# Minibinder substitutions against a polymerase beta nucleotidyltransferase domain

The target was a polymerase beta nucleotidyltransferase domain-containing protein from Pseudomonadota.

Target sequence: MQRIDPRDREEIVRILAPLAQRHQAIVYLFGSRARGDARRTSDIDLAVRAAMPIPADTLAEAKQALEDSRVPFRVDLVDYETAASELRQAIDAEGVAWIG

Starting binder sequence: SMAALRLVQGMEAAGETDVQKIKRRFLAQLGEDLDLSDPTDRSYFDWAVPKLGRMAGAGDARKLLDFARAVPERVLAQPN

Here is the predicted structure of the unmutated complex.
């Protein structure tokens, strides 16, 4: 079970939903919060997956919006299609769909 | 913890801006117990404190100084 304040999840989804809709992407939570072994202070690890990599400037804008949000934890956002194979394997094993 | 609570109460009474709401959320997290020998808590502290410092306004400076004085001694004493 994920241990993320519903208000923080709602804010993240609000920020990422337009990107996900435009690119027909799925957004996954992965990492320690998806596994259930997170500390309260753990990063929130997100991956976006579409048929093609998200344009770099679009991804950078999404990362900045997450950084400027009211979420009081570090939110890491990676593109599944450009991620290293070990990271893709972790997303495949642990990922919990939040959008899409 | 008490310094973070007082800051949150003051921000609520003053009618918060979006920046003040973000500060409140960060102060609440830093006001909880952190184990700075734990890599996750250390990484969070190292990320969050500078971010909160950049958001501090003149009206917050005394409260942030009181908070920082309570935390640095613990950080300096920890081996990692």
């Amino acid at each position: 079970m994920q241990r993320i304040d519903p208000r923080d999840r709602e804010e993240i989804v609000r920020i990422l939903a337009p990107l996900a809709q435009r690119h027909q992407a799925i957004v996954y939570l992965f990492g320690s919060r998806a596994r259930g072994d997170a500390r309260r202070t753990s990063d929130i690890d997100l991956a976006v997956r579409a048929a093609m990599p998200i344009p770099a400037d679009t991804l950078a804008e999404a990362k900045q919006a997450l950084e400027d949000s009211r979420v009081p934890f570090r939110v890491d956002l990676v593109d599944y299609e450009t991620a290293a194979s070990e990271l893709r394997q972790a997303i495949d094993a642990e990922g919990v769909a939040w959008i899409g | 913890s008490m310094a973070a609570l007082r800051l949150v109460q003051g921000m609520e009474a003053a009618g918060e801006t979006d920046v003040q709401k973000i500060k409140r959320r960060f102060l609440a997290q830093l006001g909880e117990d952190l184990d700075l020998s734990d890599p996750t808590d250390r990484s969070y502290f190292d990320w969050a404190v500078p971010k909160l410092g950049r958001m501090a306004g003149a009206g917050d400076a005394r409260k942030l100084l009181d908070f920082a004085r309570a935390v640095p001694e613990r950080v300096l004493a920890q081996p990692n």

None of these binders was made or assayed; all structures and binding effects are computed predictions.

## Binder helices 2, 3 and 4

Gln29Trp, in binder helix 2, gave a large predicted gain over the starting design. The glutamine had hydrogen bonded to target Arg40 and rested against Pro72 and Phe73, whereas the tryptophan made no lasting contact. The binder shifted: its Ile22 and Arg25 lost their target partners, while its Trp47 gained a hydrogen bond to target Glu67. The benefit probably came from this new placement. The mutant became the incumbent, the design on which further substitutions were made.

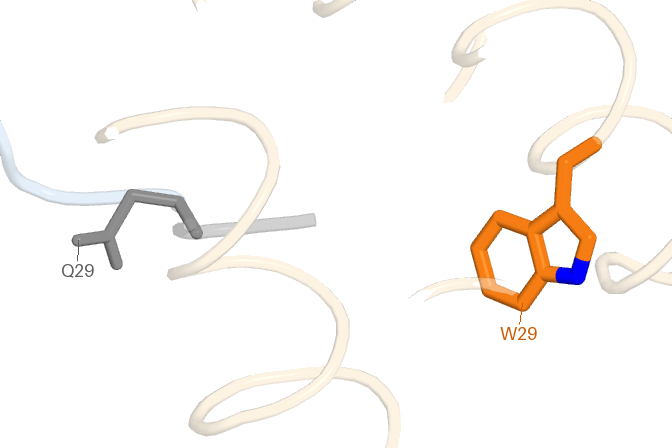
Gln29Trp with the old binder laid onto the new pose, the old side chain gray and the new one orange; target residues, blue elsewhere, are too distant to draw. The close-ups each come from a single predicted structure, whose polar contacts are dashed; the description keeps to bonds found in a majority of the models.

Arg74Gln, in helix 4, caused a large predicted loss. The binder's arginine had lain against target Asp5, Asp8 and Pro72 and formed a salt bridge with Asp8, despite the nearby positive charge of Arg7. Glutamine only grazed target Arg40. This acidic patch appeared to favor a long, positively charged side chain.

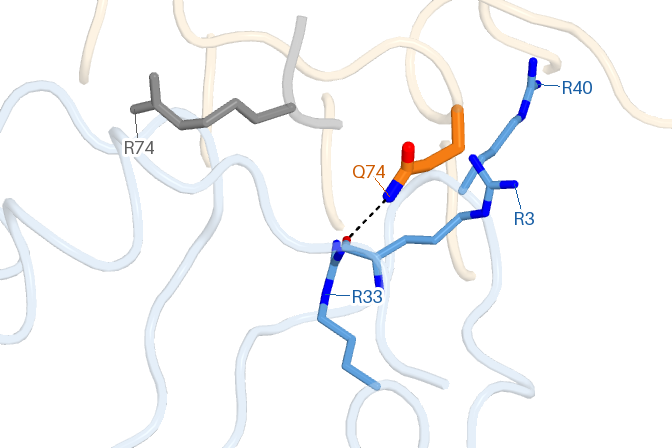
Arg74Gln with target Arg3, Arg33 and Arg40, the old binder laid onto the new pose.

Tyr44Ser and Trp47Arg in helix 3, with Pro79Trp in the C-terminal tail, produced a large predicted loss. The two original aromatic residues had covered target Thr41 and the stretch from Pro72 to Arg74, while the binder's proline had only brushed target Arg40. The mutant could not be placed reliably. Removal of the rings was a plausible cause, though the three effects were not separated.

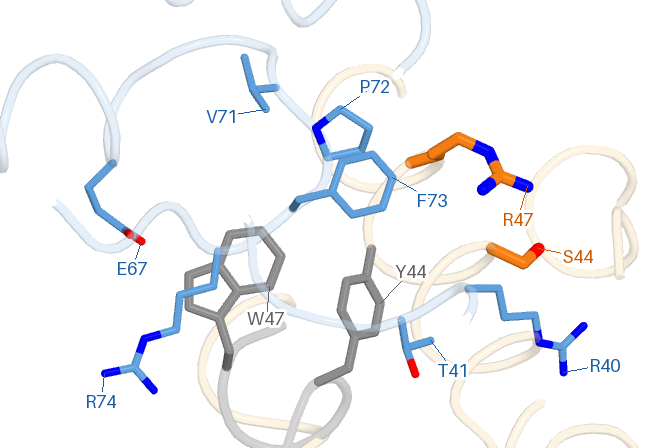
Trp47Arg and Tyr44Ser laid onto the earlier pose, near target Thr41, Glu67, Pro72, Phe73 and Arg74.

Thr40Ser, in helix 3, left predicted binding essentially unchanged and was not kept. Threonine had leaned on target Arg39 and Thr41. Serine preserved the first contact and hydrogen bonded to Thr41, suggesting that the methyl group was dispensable.

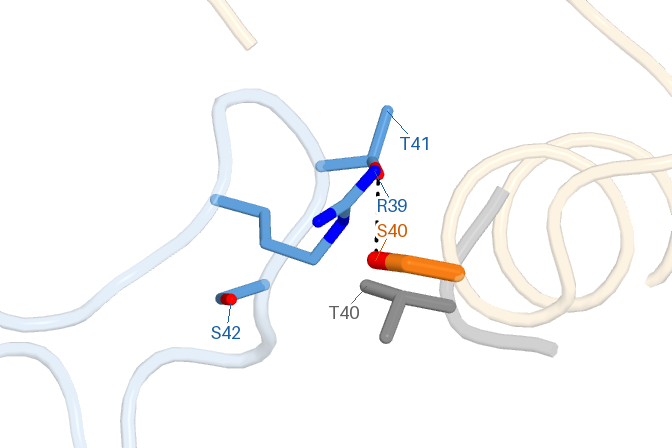
Thr40Ser beside target Arg39, Thr41 and Ser42.

The combination of Trp29Gln in helix 2, Lys63Glu in helix 4 and Gln78Tyr in the tail brought a large predicted loss. Binder positions 63 and 78 gave up hydrogen bonds to the backbone of target Asp68 and Arg3, respectively. Binder Gln29 recovered its original contacts as the pose moved, and Phe67 and Ala70 in helix 4 left target Pro72. A return toward the starting arrangement may have been the cost, but no single substitution could be blamed.

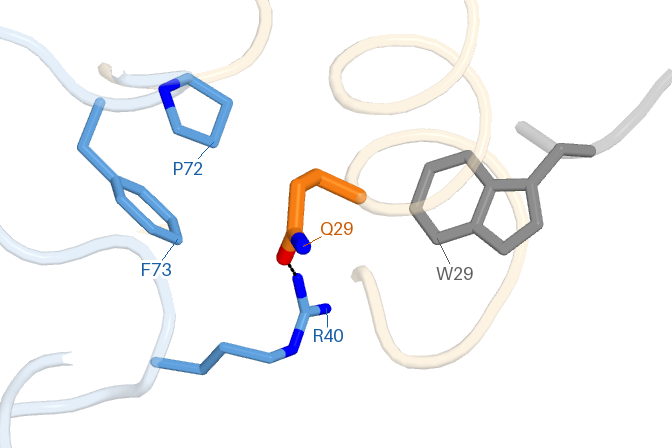
Trp29Gln with target Arg40, Pro72 and Phe73, the old binder laid onto the new pose.

## Around the target's Arg39 and Pro72 loops

Asp41Glu, in helix 3, was neutral in the prediction, so the incumbent stayed. Aspartate had hydrogen bonded to target Thr41; the longer glutamate lay against that residue and formed a salt bridge with Arg40. Binder Thr40 meanwhile lost its contacts with this loop, which may have offset the new charge pair.

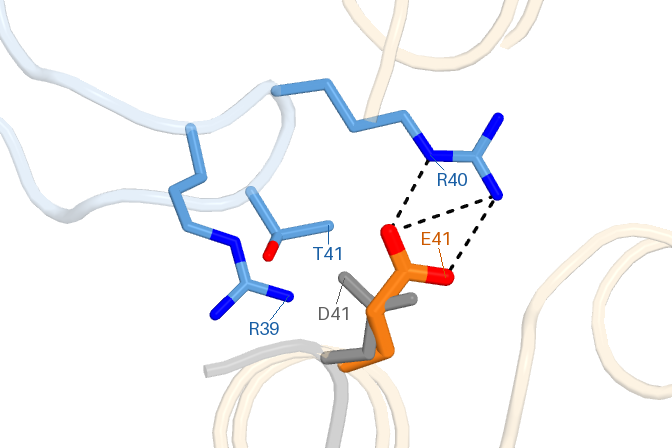
Asp41Glu beside target Arg39, Arg40 and Thr41.

With Gln78Glu in the tail, there was no appreciable predicted change, and the substitution was set aside. A hydrogen bond to the backbone of target Arg3 gave way to a glancing contact with Arg40. That bond seemed to contribute little.

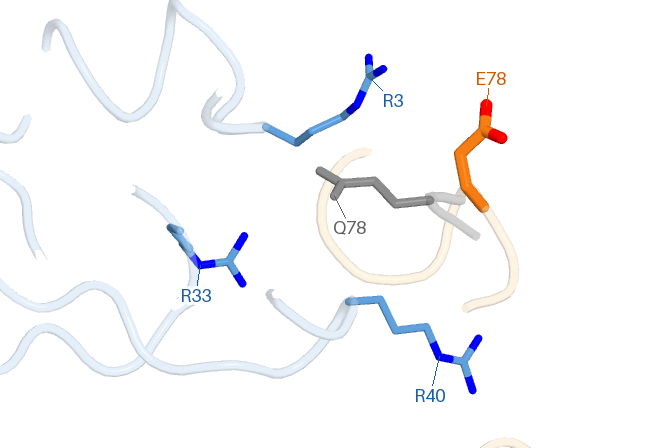
Gln78Glu near target Arg3, Arg33 and Arg40.

Asp38Leu in the loop before helix 3, Ala70Gln in helix 4 and Pro79Val in the tail together gave a predicted loss. Leucine could not keep the salt bridge to target Arg39, glutamine only skimmed target Pro72 where alanine had fitted against it, and valine lost a marginal contact with target Arg40. A larger polar group may suit the nonpolar proline ring poorly, although its effect was not isolated.

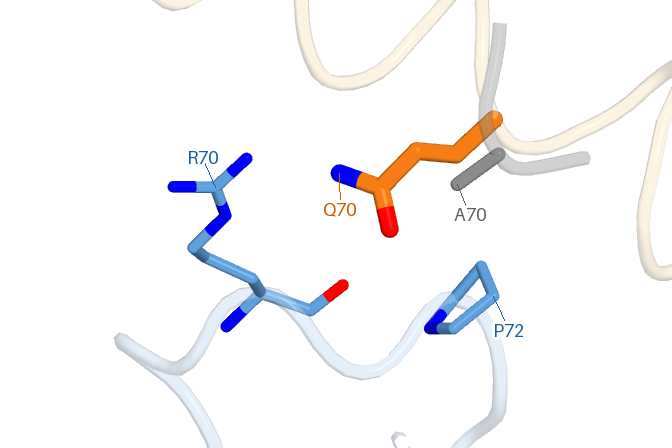
Ala70Gln beside target Arg70 and Pro72.

Tyr44Asn, alone in helix 3, led to a large predicted loss. Tyrosine had rested on target Thr41 while hydrogen bonding to the backbone of Pro72, thereby linking two target loops. With asparagine, no dependable binding arrangement emerged. Its amide can also form hydrogen bonds, but it probably lacked the reach and surface of the phenol ring.

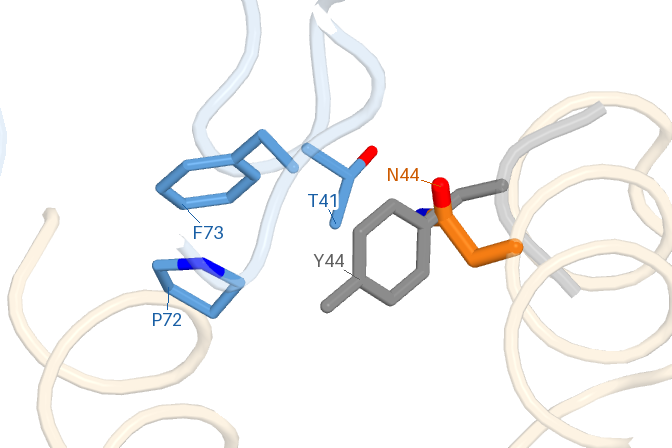
Tyr44Asn with target Thr41, Pro72 and Phe73.

For Trp47Asp, one helical turn along, the result was a predicted loss. The indole had hydrogen bonded to target Glu67 and spread over Pro72, Phe73 and Arg74. Aspartate kept only the contact with target Arg74 and placed a negative charge beside Glu67, whose backbone also lost a hydrogen bond from binder Lys51. Reduced nonpolar contact and charge repulsion both likely contributed.

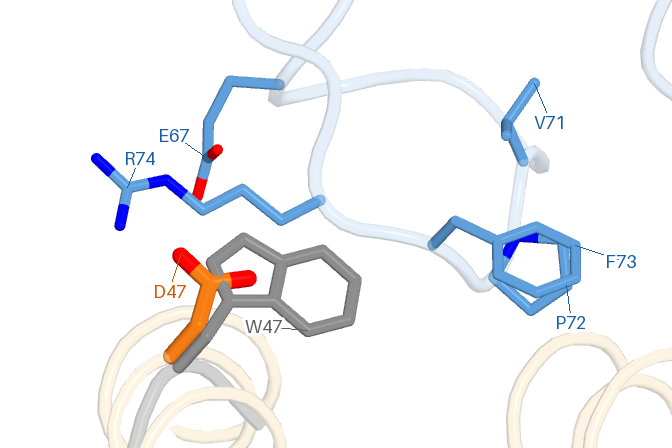
Trp47Asp among target Glu67, Val71, Pro72, Phe73 and Arg74.

Asp38Gln, in the loop before helix 3, made little predicted difference and was not carried forward. In place of the salt bridge to target Arg39, glutamine hydrogen bonded to that arginine and lay alongside it. A neutral polar partner apparently sufficed.

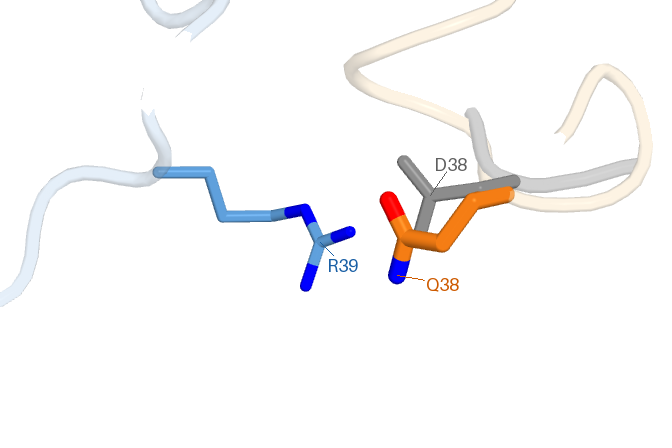
Asp38Gln beside target Arg39.

Combining Trp47Val in helix 3, Arg74Trp in helix 4 and Pro79Glu in the tail resulted in a large predicted loss. The mutant's position on the target was too uncertain to assign contacts. It lacked both the indole that had covered target Pro72 and Phe73 and the charge that had paired with target Asp8, so the outcome agreed with the single substitutions at binder positions 47 and 74.

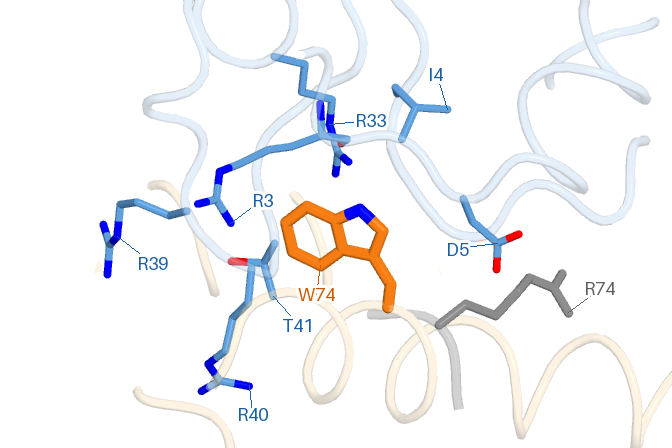
Arg74Trp with target residues including Arg3, Asp5, Arg39 and Arg40.

## The helical framework and C-terminal tail

Ala48Ile, in helix 3, yielded a predicted gain and joined Trp29 in the new incumbent. Neither alanine nor isoleucine held a contact with the target. Elsewhere, binder Asp33 gained a backbone hydrogen bond to target Arg40 and binder Phe67 reached target Arg70, while binder Lys63 lost its bond to target Asp68. The larger hydrophobic side chain may have adjusted how the helices fitted together.

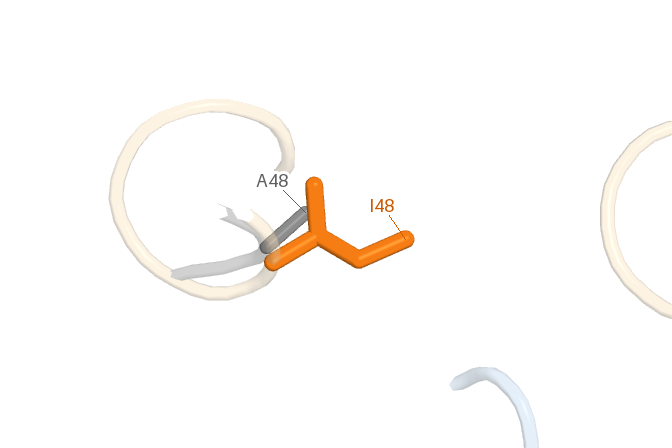
Ala48Ile, with no target residue near enough to draw.

Val19Pro, in helix 2, registered a predicted loss against this incumbent. Neither residue engaged the target, and binder Asp33 merely traded its backbone hydrogen bond to target Arg40 for a salt bridge. The contacts offered no clear explanation, though proline's constrained backbone may have disturbed the helix.

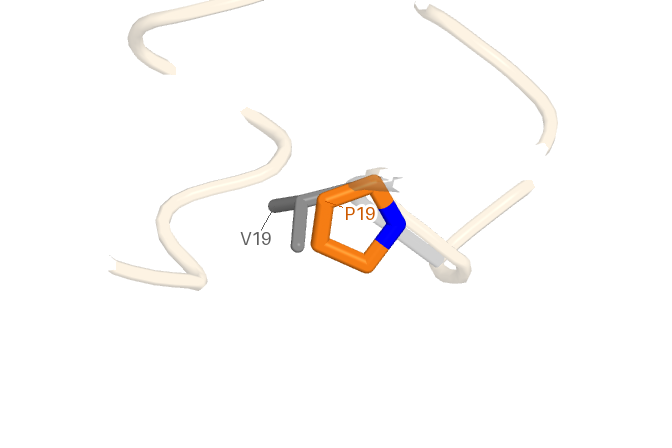
Val19Pro, with no target residue within drawing range.

Leu76Ala at the end of helix 4, with Gln78Tyr and Asn80Gln in the tail, came out as a predicted loss. Tyrosine kept the bond to target Arg3 and added contact with Arg3 and Arg40, and glutamine stayed against Arg40. However, binder position 76 lost its backbone hydrogen bond to target Arg40, and binder Val75 left target Pro72 and Phe73. That bond had also vanished in neutral mutants, so the lost valine contacts seemed the likelier cost.

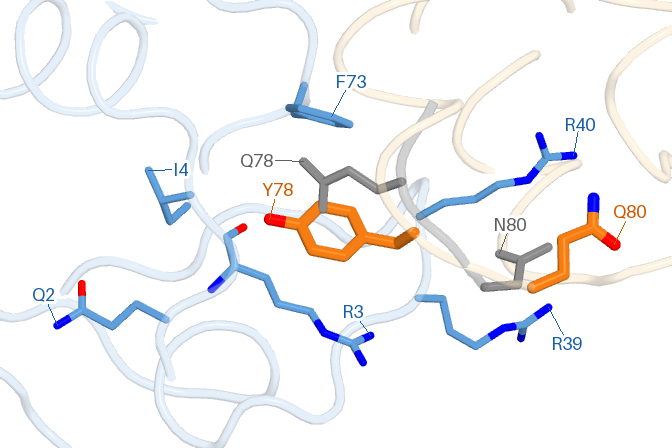
Gln78Tyr and Asn80Gln near target Arg3, Arg39, Arg40 and Phe73.

Ala68Leu, in helix 4, incurred a large predicted loss. Neither side chain had a persistent target partner, and an added contact between binder Asp38 and target Arg39 did not explain the result. Leucine may have been too bulky for this place in the binder's own fold.

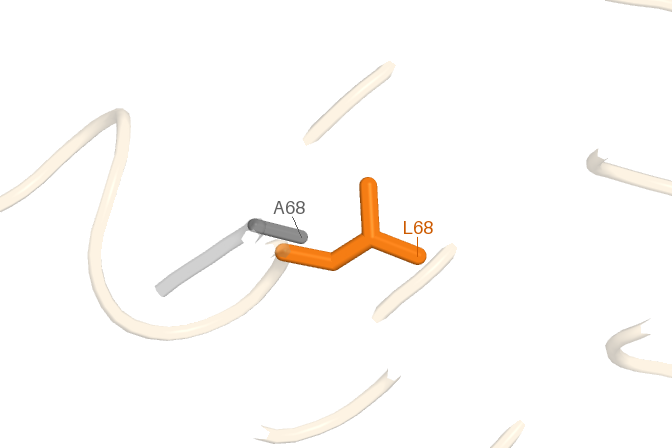
Ala68Leu, with no target residue close enough to show.

Phe67Glu and Val75Gln in helix 4, together with Gln78Thr in the tail, amounted to a large predicted loss. Phenylalanine had lain over target Arg70 and Pro72, valine had met target Thr41, Pro72 and Phe73, and glutamine had bonded to the backbone of target Arg3. None of the replacements maintained contact, and the binder shifted. Making the hydrophobic face of helix 4 polar was the probable cause, though the individual contributions remained unresolved.

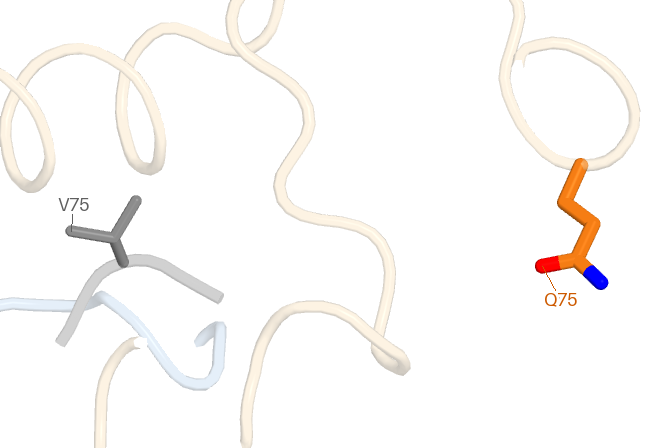
Val75Gln with the old binder laid onto the new pose and no target residue near enough to draw.

The mutant carrying Glu12Arg in helix 1 and Gln78Tyr and Asn80Gln in the tail showed a predicted loss. Position 12 held no target contact before or after. The two tail residues exchanged a hydrogen bond to target Arg3 and contact with Arg40 for faint touches on Asp5, Arg39 and Arg40. This pair had appeared in an earlier loss, which cast suspicion on it without excluding an effect of the charge reversal.

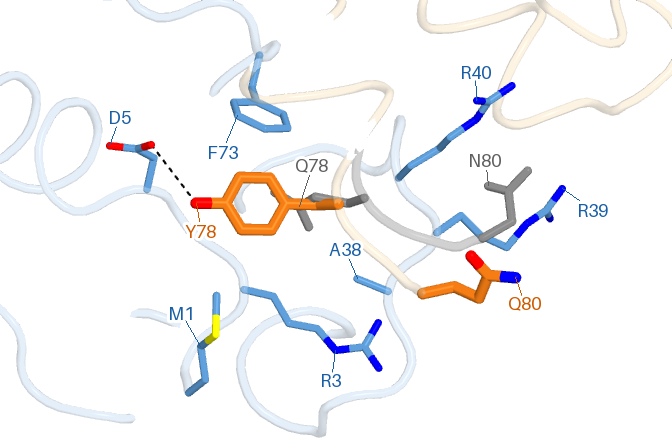
Gln78Tyr and Asn80Gln with target residues including Arg3, Asp5, Arg39 and Arg40.

Gln20Glu and Trp29Gln in helix 2, with Pro72Ala in binder helix 4, delivered a predicted gain, and the mutant became the incumbent. None of these positions touched the target consistently before or after, but binder Val71 now met target Pro72 and binder Arg74 lay against target Arg7. Removing a proline may have made helix 4 more regular, although that substitution was never tried alone. Gln29 did not resume its starting contacts this time, so tryptophan was evidently unnecessary in this background.

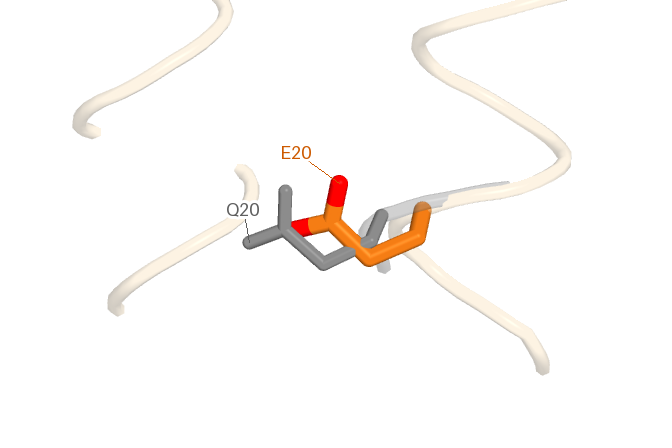
Gln20Glu, with no target residue close enough to appear.

## The whole interface

That last mutant was the best design overall, with a large predicted gain over the start. It carried Gln20Glu, Ala48Ile and Pro72Ala, position 29 having returned to glutamine.

Final binder sequence: SMAALRLVQGMEAAGETDVEKIKRRFLAQLGEDLDLSDPTDRSYFDWIVPKLGRMAGAGDARKLLDFARAVAERVLAQPN

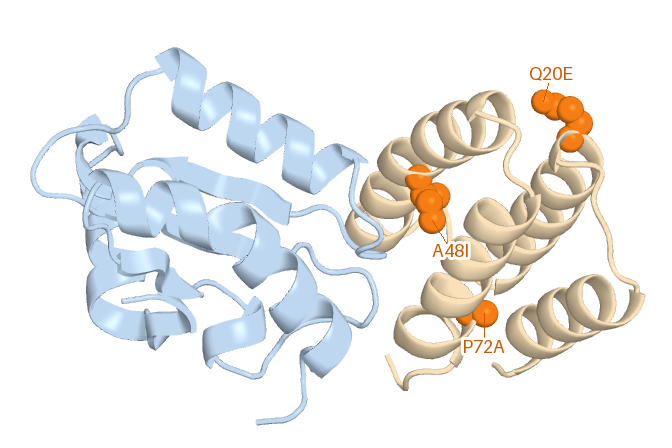
The final complex, with the target pale blue, the binder pale orange and the side chains that differ from the start as orange spheres.

The predictions favored a binder that surrounded target Pro72 and Phe73 with aromatic and hydrophobic side chains from helices 3 and 4. On helix 3, Tyr44 and Trp47 each combined a broad ring with a hydrogen bond, and a small polar replacement at either gave a predicted loss. On helix 4, Phe67, Ala70, Val71 and Val75 completed the nonpolar surface, though support for these came only from modelled contacts and combined substitutions.

Around that center, the predictions favored complementary polar groups. Binder Arg74 supplied a long, positive partner for target Asp8, and binder Lys51 and Arg54 engaged target Glu67. The target loop from Arg39 to Thr41 was more tolerant, accepting aspartate or glutamine at binder position 38, threonine or serine at 40, and either acidic residue at 41.

The predictions disfavored an acid beside target Glu67, polar replacements on the contact face of helix 4, proline at binder position 19 and leucine at 68. No mutant with an altered tail gave a predicted gain. All three retained substitutions lacked steady target contacts, which suggests that the favored route was to preserve the contacting side chains and refine the helices that position them.